# Substitutions in a nanobody directed at a Sel1 repeat protein

The target was a Sel1 repeat protein from Bacteroidota, possibly a single domain of it. The site was a largely helical surface with adjoining loops, presenting acidic, basic and hydrophobic side chains.

Target sequence: MRKNKNFEKHKLYWLAFDHLKKSAYSGNPEGQYDYAQQFDSISFLGVNNPLYNPKKCIYWYTKSATGGYAEAYNNLADFYERGEGIRQDLKMSYELYKRGAELGSIRAKSNLEIFEKDINQGKYRL

Starting nanobody sequence: QVQLVESGGGPVEAGGSLRLSCAASGRQKLYKYMAWFRQAPGKEREFLSVLNWKDGSTSIADSVKGRFTMSRDPAKITVYLQMNGLKPEDTAVYYCAATPLPLPFIPDDEEDYSDWGQGTQVTVSS

This is the structural model for those sequences.
């Protein structure tokens, strides 16, 4: 019973993945964000994402952010902050968090506050 | 890493009410779903409620429908569980859970969630 439920969930997830790919390539900013998530470090059904690819994340989050999707700025800023899949750039990270917050991302606003504390505490130099 | 922190648990008399809170701390990501589960002594973890962050809609398990209500604070990354008409059988550890995945189904199973709180104890005396 649990094996059959997990098989059905994997099947639904793969169908959704194909749908997200089509949405991303059609230029839908939310679809681009959701498609990028498929390559991000996320566990599902107790398994780490075997498709993890930070360069694909950065590519699709960038397209999503350019299309005005506020949450994409937050995630893109995180990649620049950590230097994952791209060279660390704290100035770019800071500006991306600010832009996401301006566009209404509550998460970007929260992360911006944490980032500013890290600057004030000497953890980061801009 | 995100940390989910439940609060608001404690002792309560039968027939009473409690409101649980779950707040996210640390670096924030967009959660697509947040949920409440509970685990009574010697039992498996039980799904109670899930909230879709995009539109704030909720699904409530039949076992608690009419007594429990899930809600969110749109200005914070915080969800609530309002519990009314509490019974001794509601005694359990209550857990908050979250996933950033854009799932094509309502995530009502513990395996659907990647992030978990440590839980808050609710004890209902007769």
């Amino acid at each position: 019973m649990r094996k059959n439920k997990n098989f059905e969930k994997h099947k639904l997830y793969w169908l959704a993945f194909d749908h997200l790919k089509k949405s991303a390539y059609s230029g839908n900013p939310e679809g681009q964000y959701d498609y990028a998530q498929q390559f991000d470090s996320i566990s599902f059904l107790g398994v780490n994402n075997p498709l993890y690819n930070p360069k694909k994340c950065i590519y699709w989050y960038t397209k999503s952010a350019t299309g005005g999707y506020a949450e994409a700025y937050n995630n893109l800023a995180d990649f620049y902050e950590r230097g994952e899949g791209i060279r660390q750039d704290l100035k770019m990270s800071y500006e991306l968090y600010k832009r996401g917050a301006e566009l209404g991302s509550i998460r970007a606003k929260s992360n911006l506050e944490i980032f500013e504390k890290d600057i004030n505490q000497g953890k980061y130099r801009l | 890493q995100v940390q989910l922190v439940e609060s608001g648990g404690g002792p309560v008399e039968a027939g009473g009410s409690l409101r649980l809170s779950c707040a996210a701390s640390g670096r924030q990501k967009l959660y697509k779903y947040m949920a409440w589960f509970r685990q009574a002594p010697g039992k498996e973890r039980e799904f109670l409620s899930v909230l879709n962050w995009k539109d704030g809609s909720t699904s409530i398990a039949d076992s608690v429908k009419g007594r429990f209500t899930m809600s969110r604070d749109p200005a914070k990354i915080t969800v609530y569980l309002q519990m009314n008409g509490l019974k001794p059988e509601d005694t359990a550890v209550y857990y908050c859970a979250a996933t950033p995945l854009p799932l094509p189904f309502i995530p009502d199973d513990e395996e659907d969630y990647s992030d978990w709180g440590q839980g808050t104890q609710v004890t209902v005396s007769s």

All structures and binding effects were computed rather than measured, and may be mistaken. Residues are numbered sequentially along each chain, not by an antibody convention.

In the starting model, the nanobody's CDR1 lay across the target's Tyr33, Glu71 and Arg107, while CDR3 covered the target's Leu12, Ile42 and Phe44. Each candidate was made from, and compared with, the parent sequence, meaning the best design up to that point.

## W53E

With W53E in CDR2, predicted affinity was much higher. Trp53 had only grazed the target's Arg107, and Glu53 formed no persistent contact, so direct interactions did not explain the gain. An acid may suit the neighbourhood of that arginine better than a bulky, poorly buried ring. This candidate became the parent sequence.

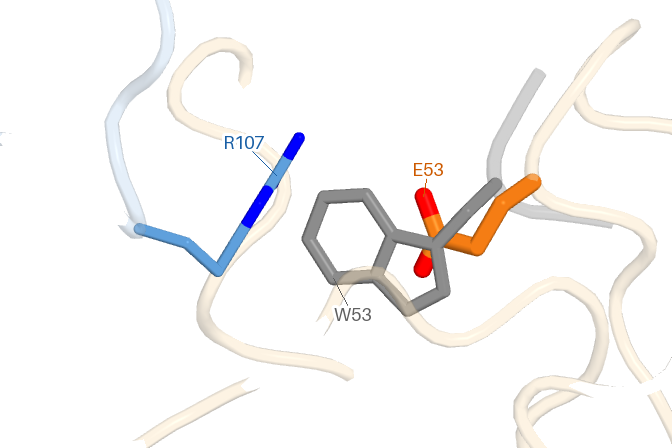
W53E near the target's Arg107, with the old side chain in gray, the new one in orange and target residues in blue. In every panel, a dashed line is a polar contact in that particular model; the text counts only contacts that most of the models share.

## K32R

K32R in CDR1 left predicted binding essentially unchanged. Lys32 had formed a salt bridge with the target's Asp34. Arginine, whose guanidinium group can engage several partners, kept it while adding a salt bridge to the target's Glu30 and a hydrogen bond to its Tyr69. These brought no evident benefit, and the parent sequence was retained.

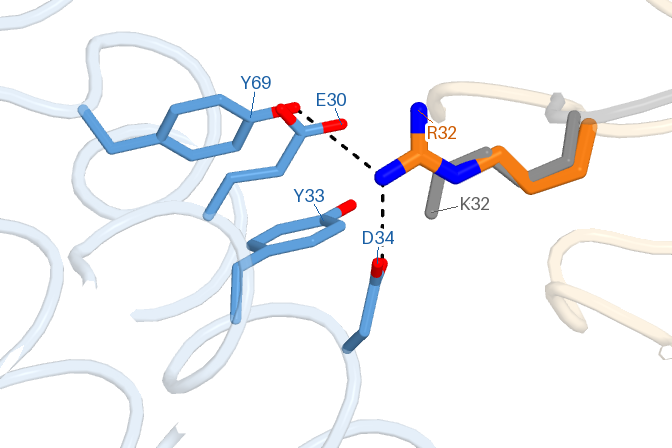
K32R with the target's Glu30, Tyr33, Asp34 and Tyr69.

## L101S+L103V

The CDR3 candidate L101S+L103V was predicted to bind more weakly. Leu101 had rested against the target's Ile42 and Phe44, whereas serine merely brushed its Tyr13. Val103 still met Tyr13 but no longer reached Phe44, and the binder's Glu111 lost its packing and backbone hydrogen bond with the target's Leu45. The smaller side chains probably left this hydrophobic loop poorly covered, although their effects could not be separated. Neither was kept.

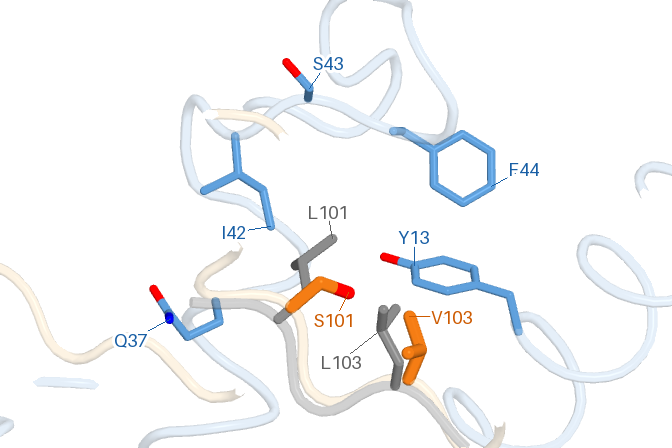
L101S+L103V with the target's Tyr13, Ile42 and Phe44.

## K32G

K32G was expected to reduce affinity. Glycine offered nothing in place of the lysine's salt bridge to the target's Asp34, although the binder's Lys54 now paired with that acid. The binder's Arg27 also lost contact with the target's Asn111. Removal of the positive charge, or a more flexible CDR1, could account for the decline. Lys32 stayed.

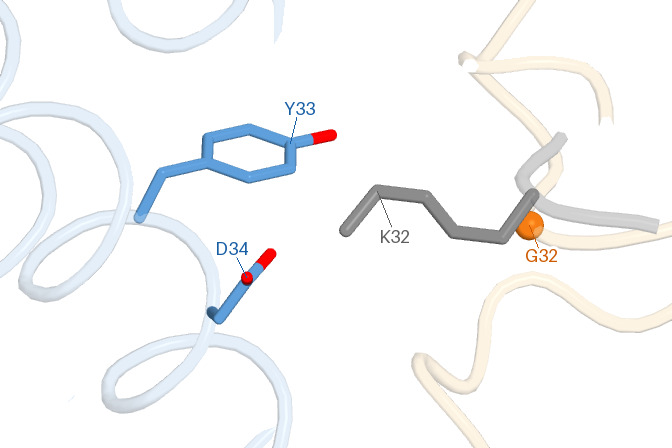
K32G beside the target's Tyr33 and Asp34.

## T99Q

Predicted affinity increased with T99Q in CDR3. Thr99 had made only marginal contact with the target's Ile42, while the longer glutamine hydrogen-bonded to the backbone of the target's Ser43. Better reach toward this loop plausibly contributed, and Gln99 joined Glu53 in the parent sequence.

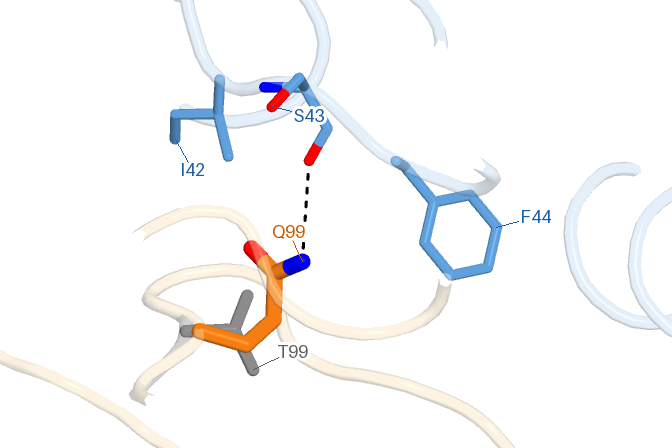
T99Q with the target's Ile42, Ser43 and Phe44.

## L30A

L30A in CDR1 lowered predicted affinity sharply. Leu30 had nestled among the target's Tyr33, Glu71 and Arg107, and alanine retained only the contact with Glu71. An aromatic ring and the aliphatic portions of long charged side chains can together cradle a leucine, and a methyl group was probably too small to fill that space. The substitution was discarded.

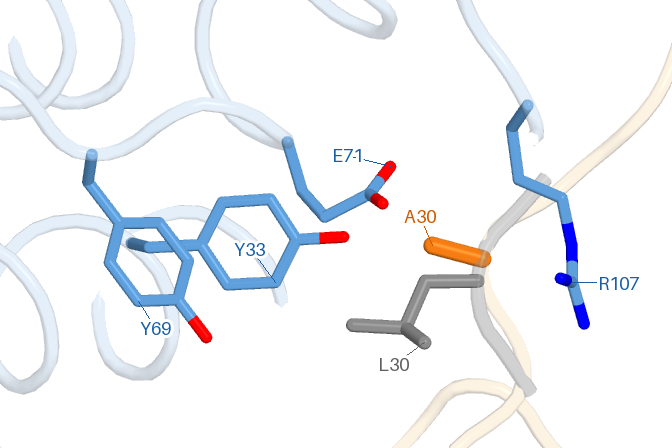
L30A with the target's Tyr33, Tyr69, Glu71 and Arg107.

## K29N+F105L

For K29N+F105L, spanning CDR1 and CDR3, predicted binding was reduced. Lys29 had been loosely associated with the target's Asn74 and Arg107, and Asn29 made a backbone hydrogen bond to the latter. Phe105 had lain against the target's Lys9, Leu12 and Phe44, of which leucine kept only Leu12.

Elsewhere, the binder's Pro102 gained contact with the target's Leu20, but its Gln99 lost the hydrogen bond to Ser43, and its Gln28 and Glu111 lost packing against the target's Asn111 and Leu45, respectively. With changes so dispersed, neither substitution could be singled out, and both were dropped.

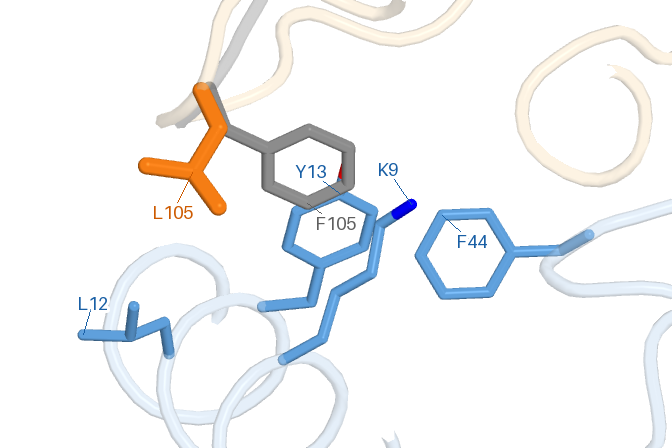
F105L with the target's Lys9, Leu12, Tyr13 and Phe44.

## K32R+P102V

The combination K32R+P102V was predicted to bind more tightly. Arg32 again extended the lysine's pairing with the target's Asp34 to include Glu30 and Tyr69. Val102 preserved the proline's contact with Asp34 and also reached the target's Leu20, a natural partner for a branched hydrocarbon. Meanwhile, the binder's Arg27 lost its contacts with the target's Ile114 and Asp118, and its Gln28 no longer packed against the target's Asn111.

Because K32R alone had been neutral in an earlier background, valine or the pairing may have been responsible, but P102V was never tested alone. Both entered the parent sequence.

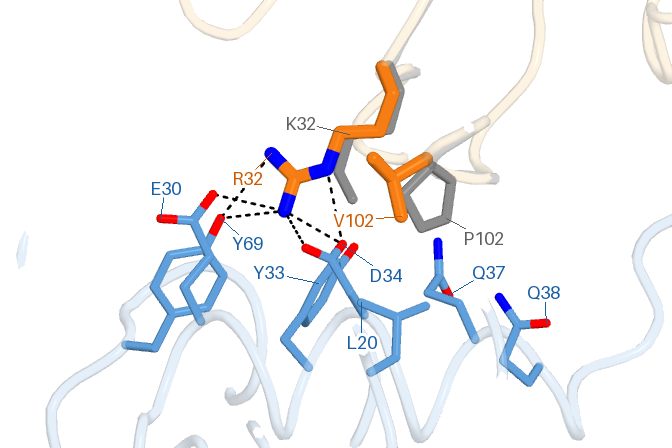
K32R+P102V with the target's Leu20, Glu30, Asp34 and Tyr69.

## F105V

Predicted affinity hardly moved with F105V. The phenylalanine's packing against the target's Lys9, Leu12 and Phe44 gave way to glancing contacts with its Leu12 and Tyr13. The ring therefore seemed dispensable, which cautioned against blaming the K29N+F105L result simply on its loss. The parent sequence kept Phe105.

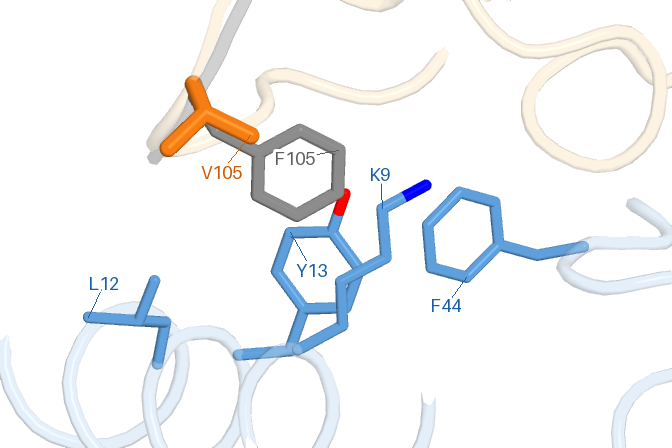
F105V with the target's Lys9, Leu12, Tyr13 and Phe44.

## E53L

E53L was expected to reduce affinity substantially. Neither side chain made lasting contact with the target. The binder's Arg32 lost its hydrogen bond to the target's Tyr69, while its Arg27 regained the target's Ile114 and Asp118, shifts that hardly explained so large an effect. Since both tryptophan and leucine fared far worse than glutamate, the position appeared to favor charge or polarity, perhaps through longer-range electrostatics or loop conformation. Glu53 was retained.

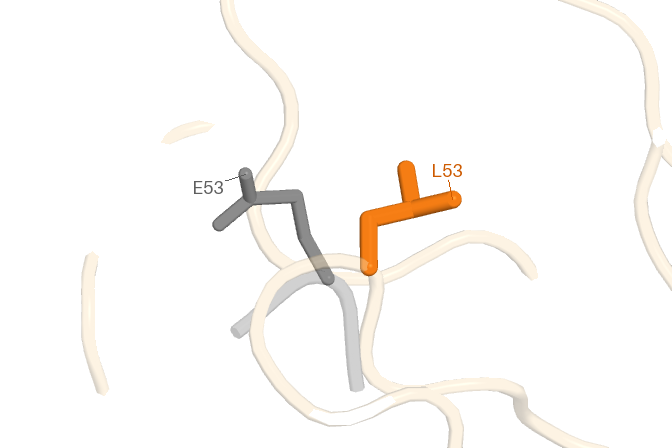
E53L, with no target residue near enough to be drawn.

## Q99I+F105W

Q99I+F105W in CDR3 produced no appreciable change in predicted binding. Isoleucine gave up the glutamine's hydrogen bond to the target's Ser43 and only skimmed that loop. Tryptophan kept the phenylalanine's contacts with the target's Lys9, Leu12 and Phe44 and added Tyr13. A loss and a gain may have cancelled, or both substitutions may have been neutral, so the hydrogen bond could not be considered essential. Neither was adopted.

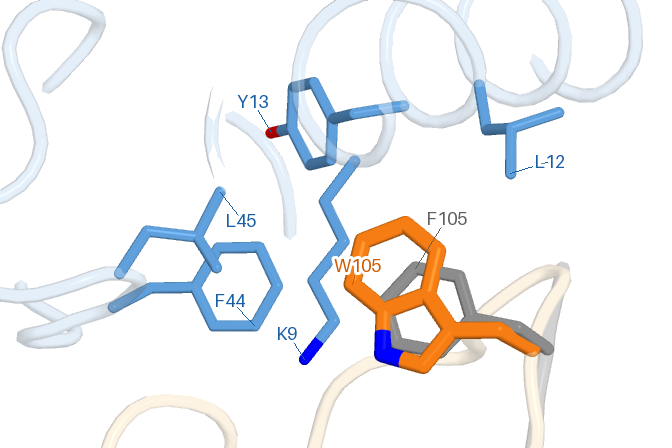
F105W with the target's Lys9, Leu12, Tyr13, Phe44 and Leu45.

## R27K

With R27K in CDR1, predicted affinity stayed about level. Lysine preserved the arginine's salt bridge to the target's Glu81 and its contact with the target's Asn111, but exchanged a hydrogen bond to Tyr97 for a salt bridge to Asp78. Either cation apparently suited this acidic part of the target, and Arg27 remained.

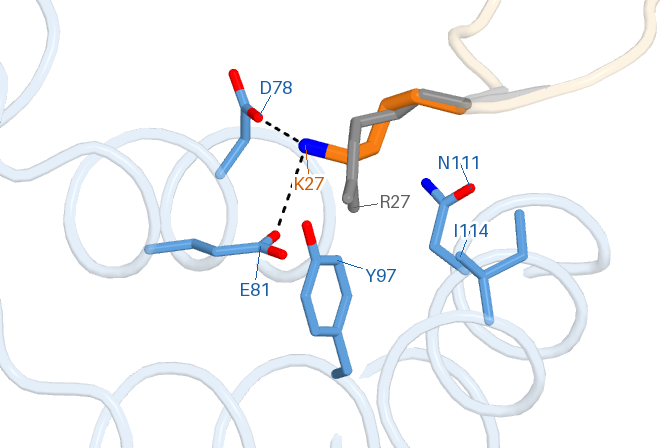
R27K with the target's Asp78, Glu81, Tyr97 and Asn111.

## G26E

The CDR1 substitution G26E left predicted binding much as before. Glutamate, like glycine, made only slight contact with the target's Asn111 and Ile114, suggesting a tolerant position at the rim of the interface. The binder's Ser114 newly rested against the target's Ser43. The parent sequence was not replaced.

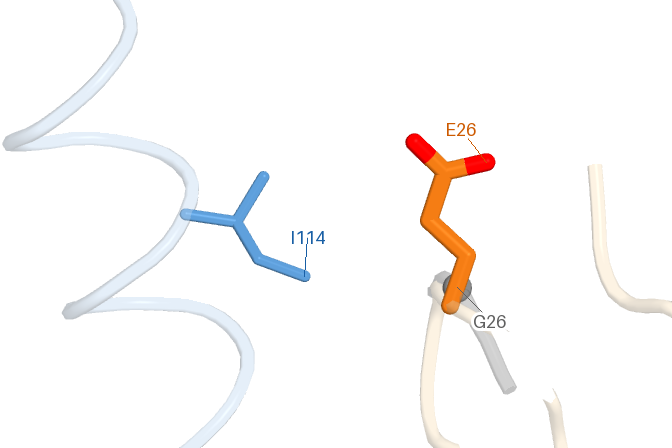
G26E near the target's Ile114.

## S114D

S114D in CDR3 was not expected to alter affinity noticeably. The binder's Ser114 had lightly touched the target's Ile42 and Ser43, whereas aspartate settled against both and hydrogen-bonded to the Ser43 backbone. The cost of stripping water from a carboxylate may have offset the closer fit. The substitution was not carried forward.

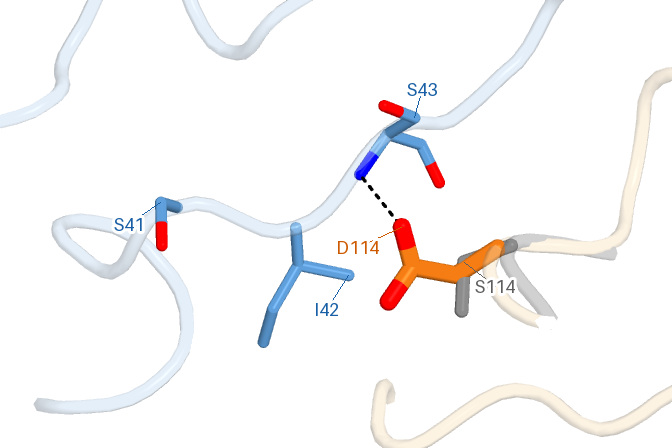
S114D with the target's Ser41, Ile42 and Ser43.

## E110D

Predicted binding was similarly tight with and without E110D in CDR3. Glu110 had scarcely reached the target's Arg2, and aspartate formed a salt bridge with it. However, the binder's Asp108 lost its salt bridge to the target's Lys5, while its Ser114 gained contact with the target's Ser43. One ion pair seemed to have been traded for another, and Glu110 was kept.

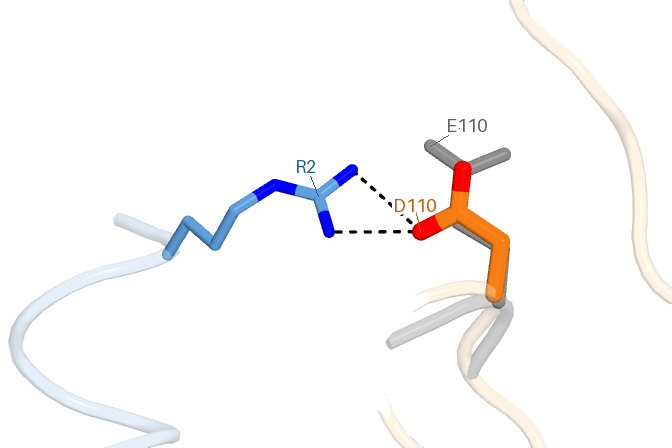
E110D with the target's Arg2.

## R27L+R32K

The CDR1 candidate R27L+R32K was predicted to bind far more weakly. Leu27 lost the arginine's links to the target's Glu81 and Tyr97, instead lying against its Arg107 and making backbone hydrogen bonds to its Asn74 and Asn111. This resembled the former role of the binder's Gln28, which lost its hold on Arg107 and Asn111, and suggested that the loop had slipped.

Lys32 retained the target's Asp34 but not Glu30 or Tyr69. The binder's Gln99 also lost its hydrogen bond to the target's Ser43, which the binder's Ser114 now touched. Lysine and arginine had earlier been interchangeable at position 32, making the lost charge at 27 the likelier cause, though this was not isolated. Both substitutions were rejected.

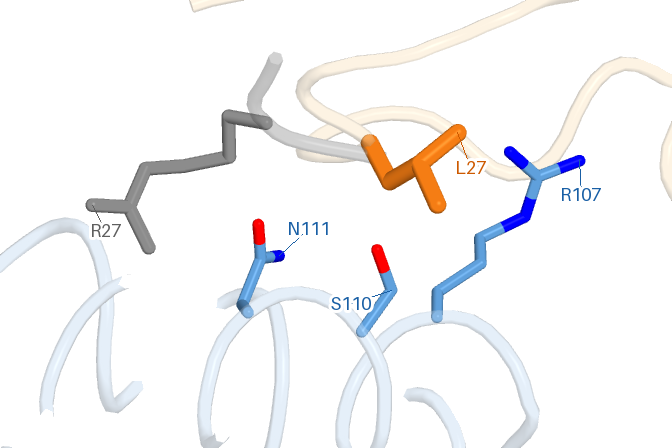
R27L with the target's Arg107, Ser110 and Asn111, the old binder being superimposed on the new pose.

## The resulting design

The best design carried K32R+W53E+T99Q+P102V. Its predicted affinity was much higher than that of the starting nanobody, and its interface was modelled with confidence.

Final sequence: QVQLVESGGGPVEAGGSLRLSCAASGRQKLYRYMAWFRQAPGKEREFLSVLNEKDGSTSIADSVKGRFTMSRDPAKITVYLQMNGLKPEDTAVYYCAAQPLVLPFIPDDEEDYSDWGQGTQVTVSS

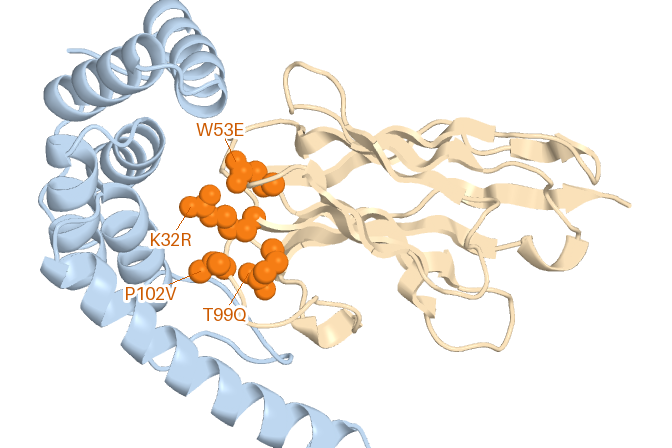
The whole final complex, with the target in pale blue, the binder in pale orange and side chains differing from the start as orange spheres.

## What the predictions favored

In CDR1, the predictions favored leucine at position 30, filling the space among the target's Tyr33, Glu71 and Arg107. They also favored cations on either side: arginine or lysine at 27 facing the target's Glu81, and at 32 facing its Asp34. In CDR2, glutamate was strongly preferred at 53 despite making no stable contact.

In CDR3, the preferred pattern was glutamine at 99, reaching the backbone of the target's Ser43, and leucines at 101 and 103 over its Ile42 and Phe44. Valine at 102, beside the target's Leu20, was favored together with Arg32. The loop's acidic residues faced the target's Arg2, Lys5 and Lys9, although their necessity was not tested. Binder positions 26, 105, 110 and 114 tolerated some variation without a predicted gain.

The changes to avoid were truncating the binder's side chain at 30 or 32, placing a large hydrophobic residue at 53, shrinking 101 and 103 together, combining K29N with F105L and, probably, removing the charge at 27. Additional contacts alone were no reliable sign of higher predicted affinity.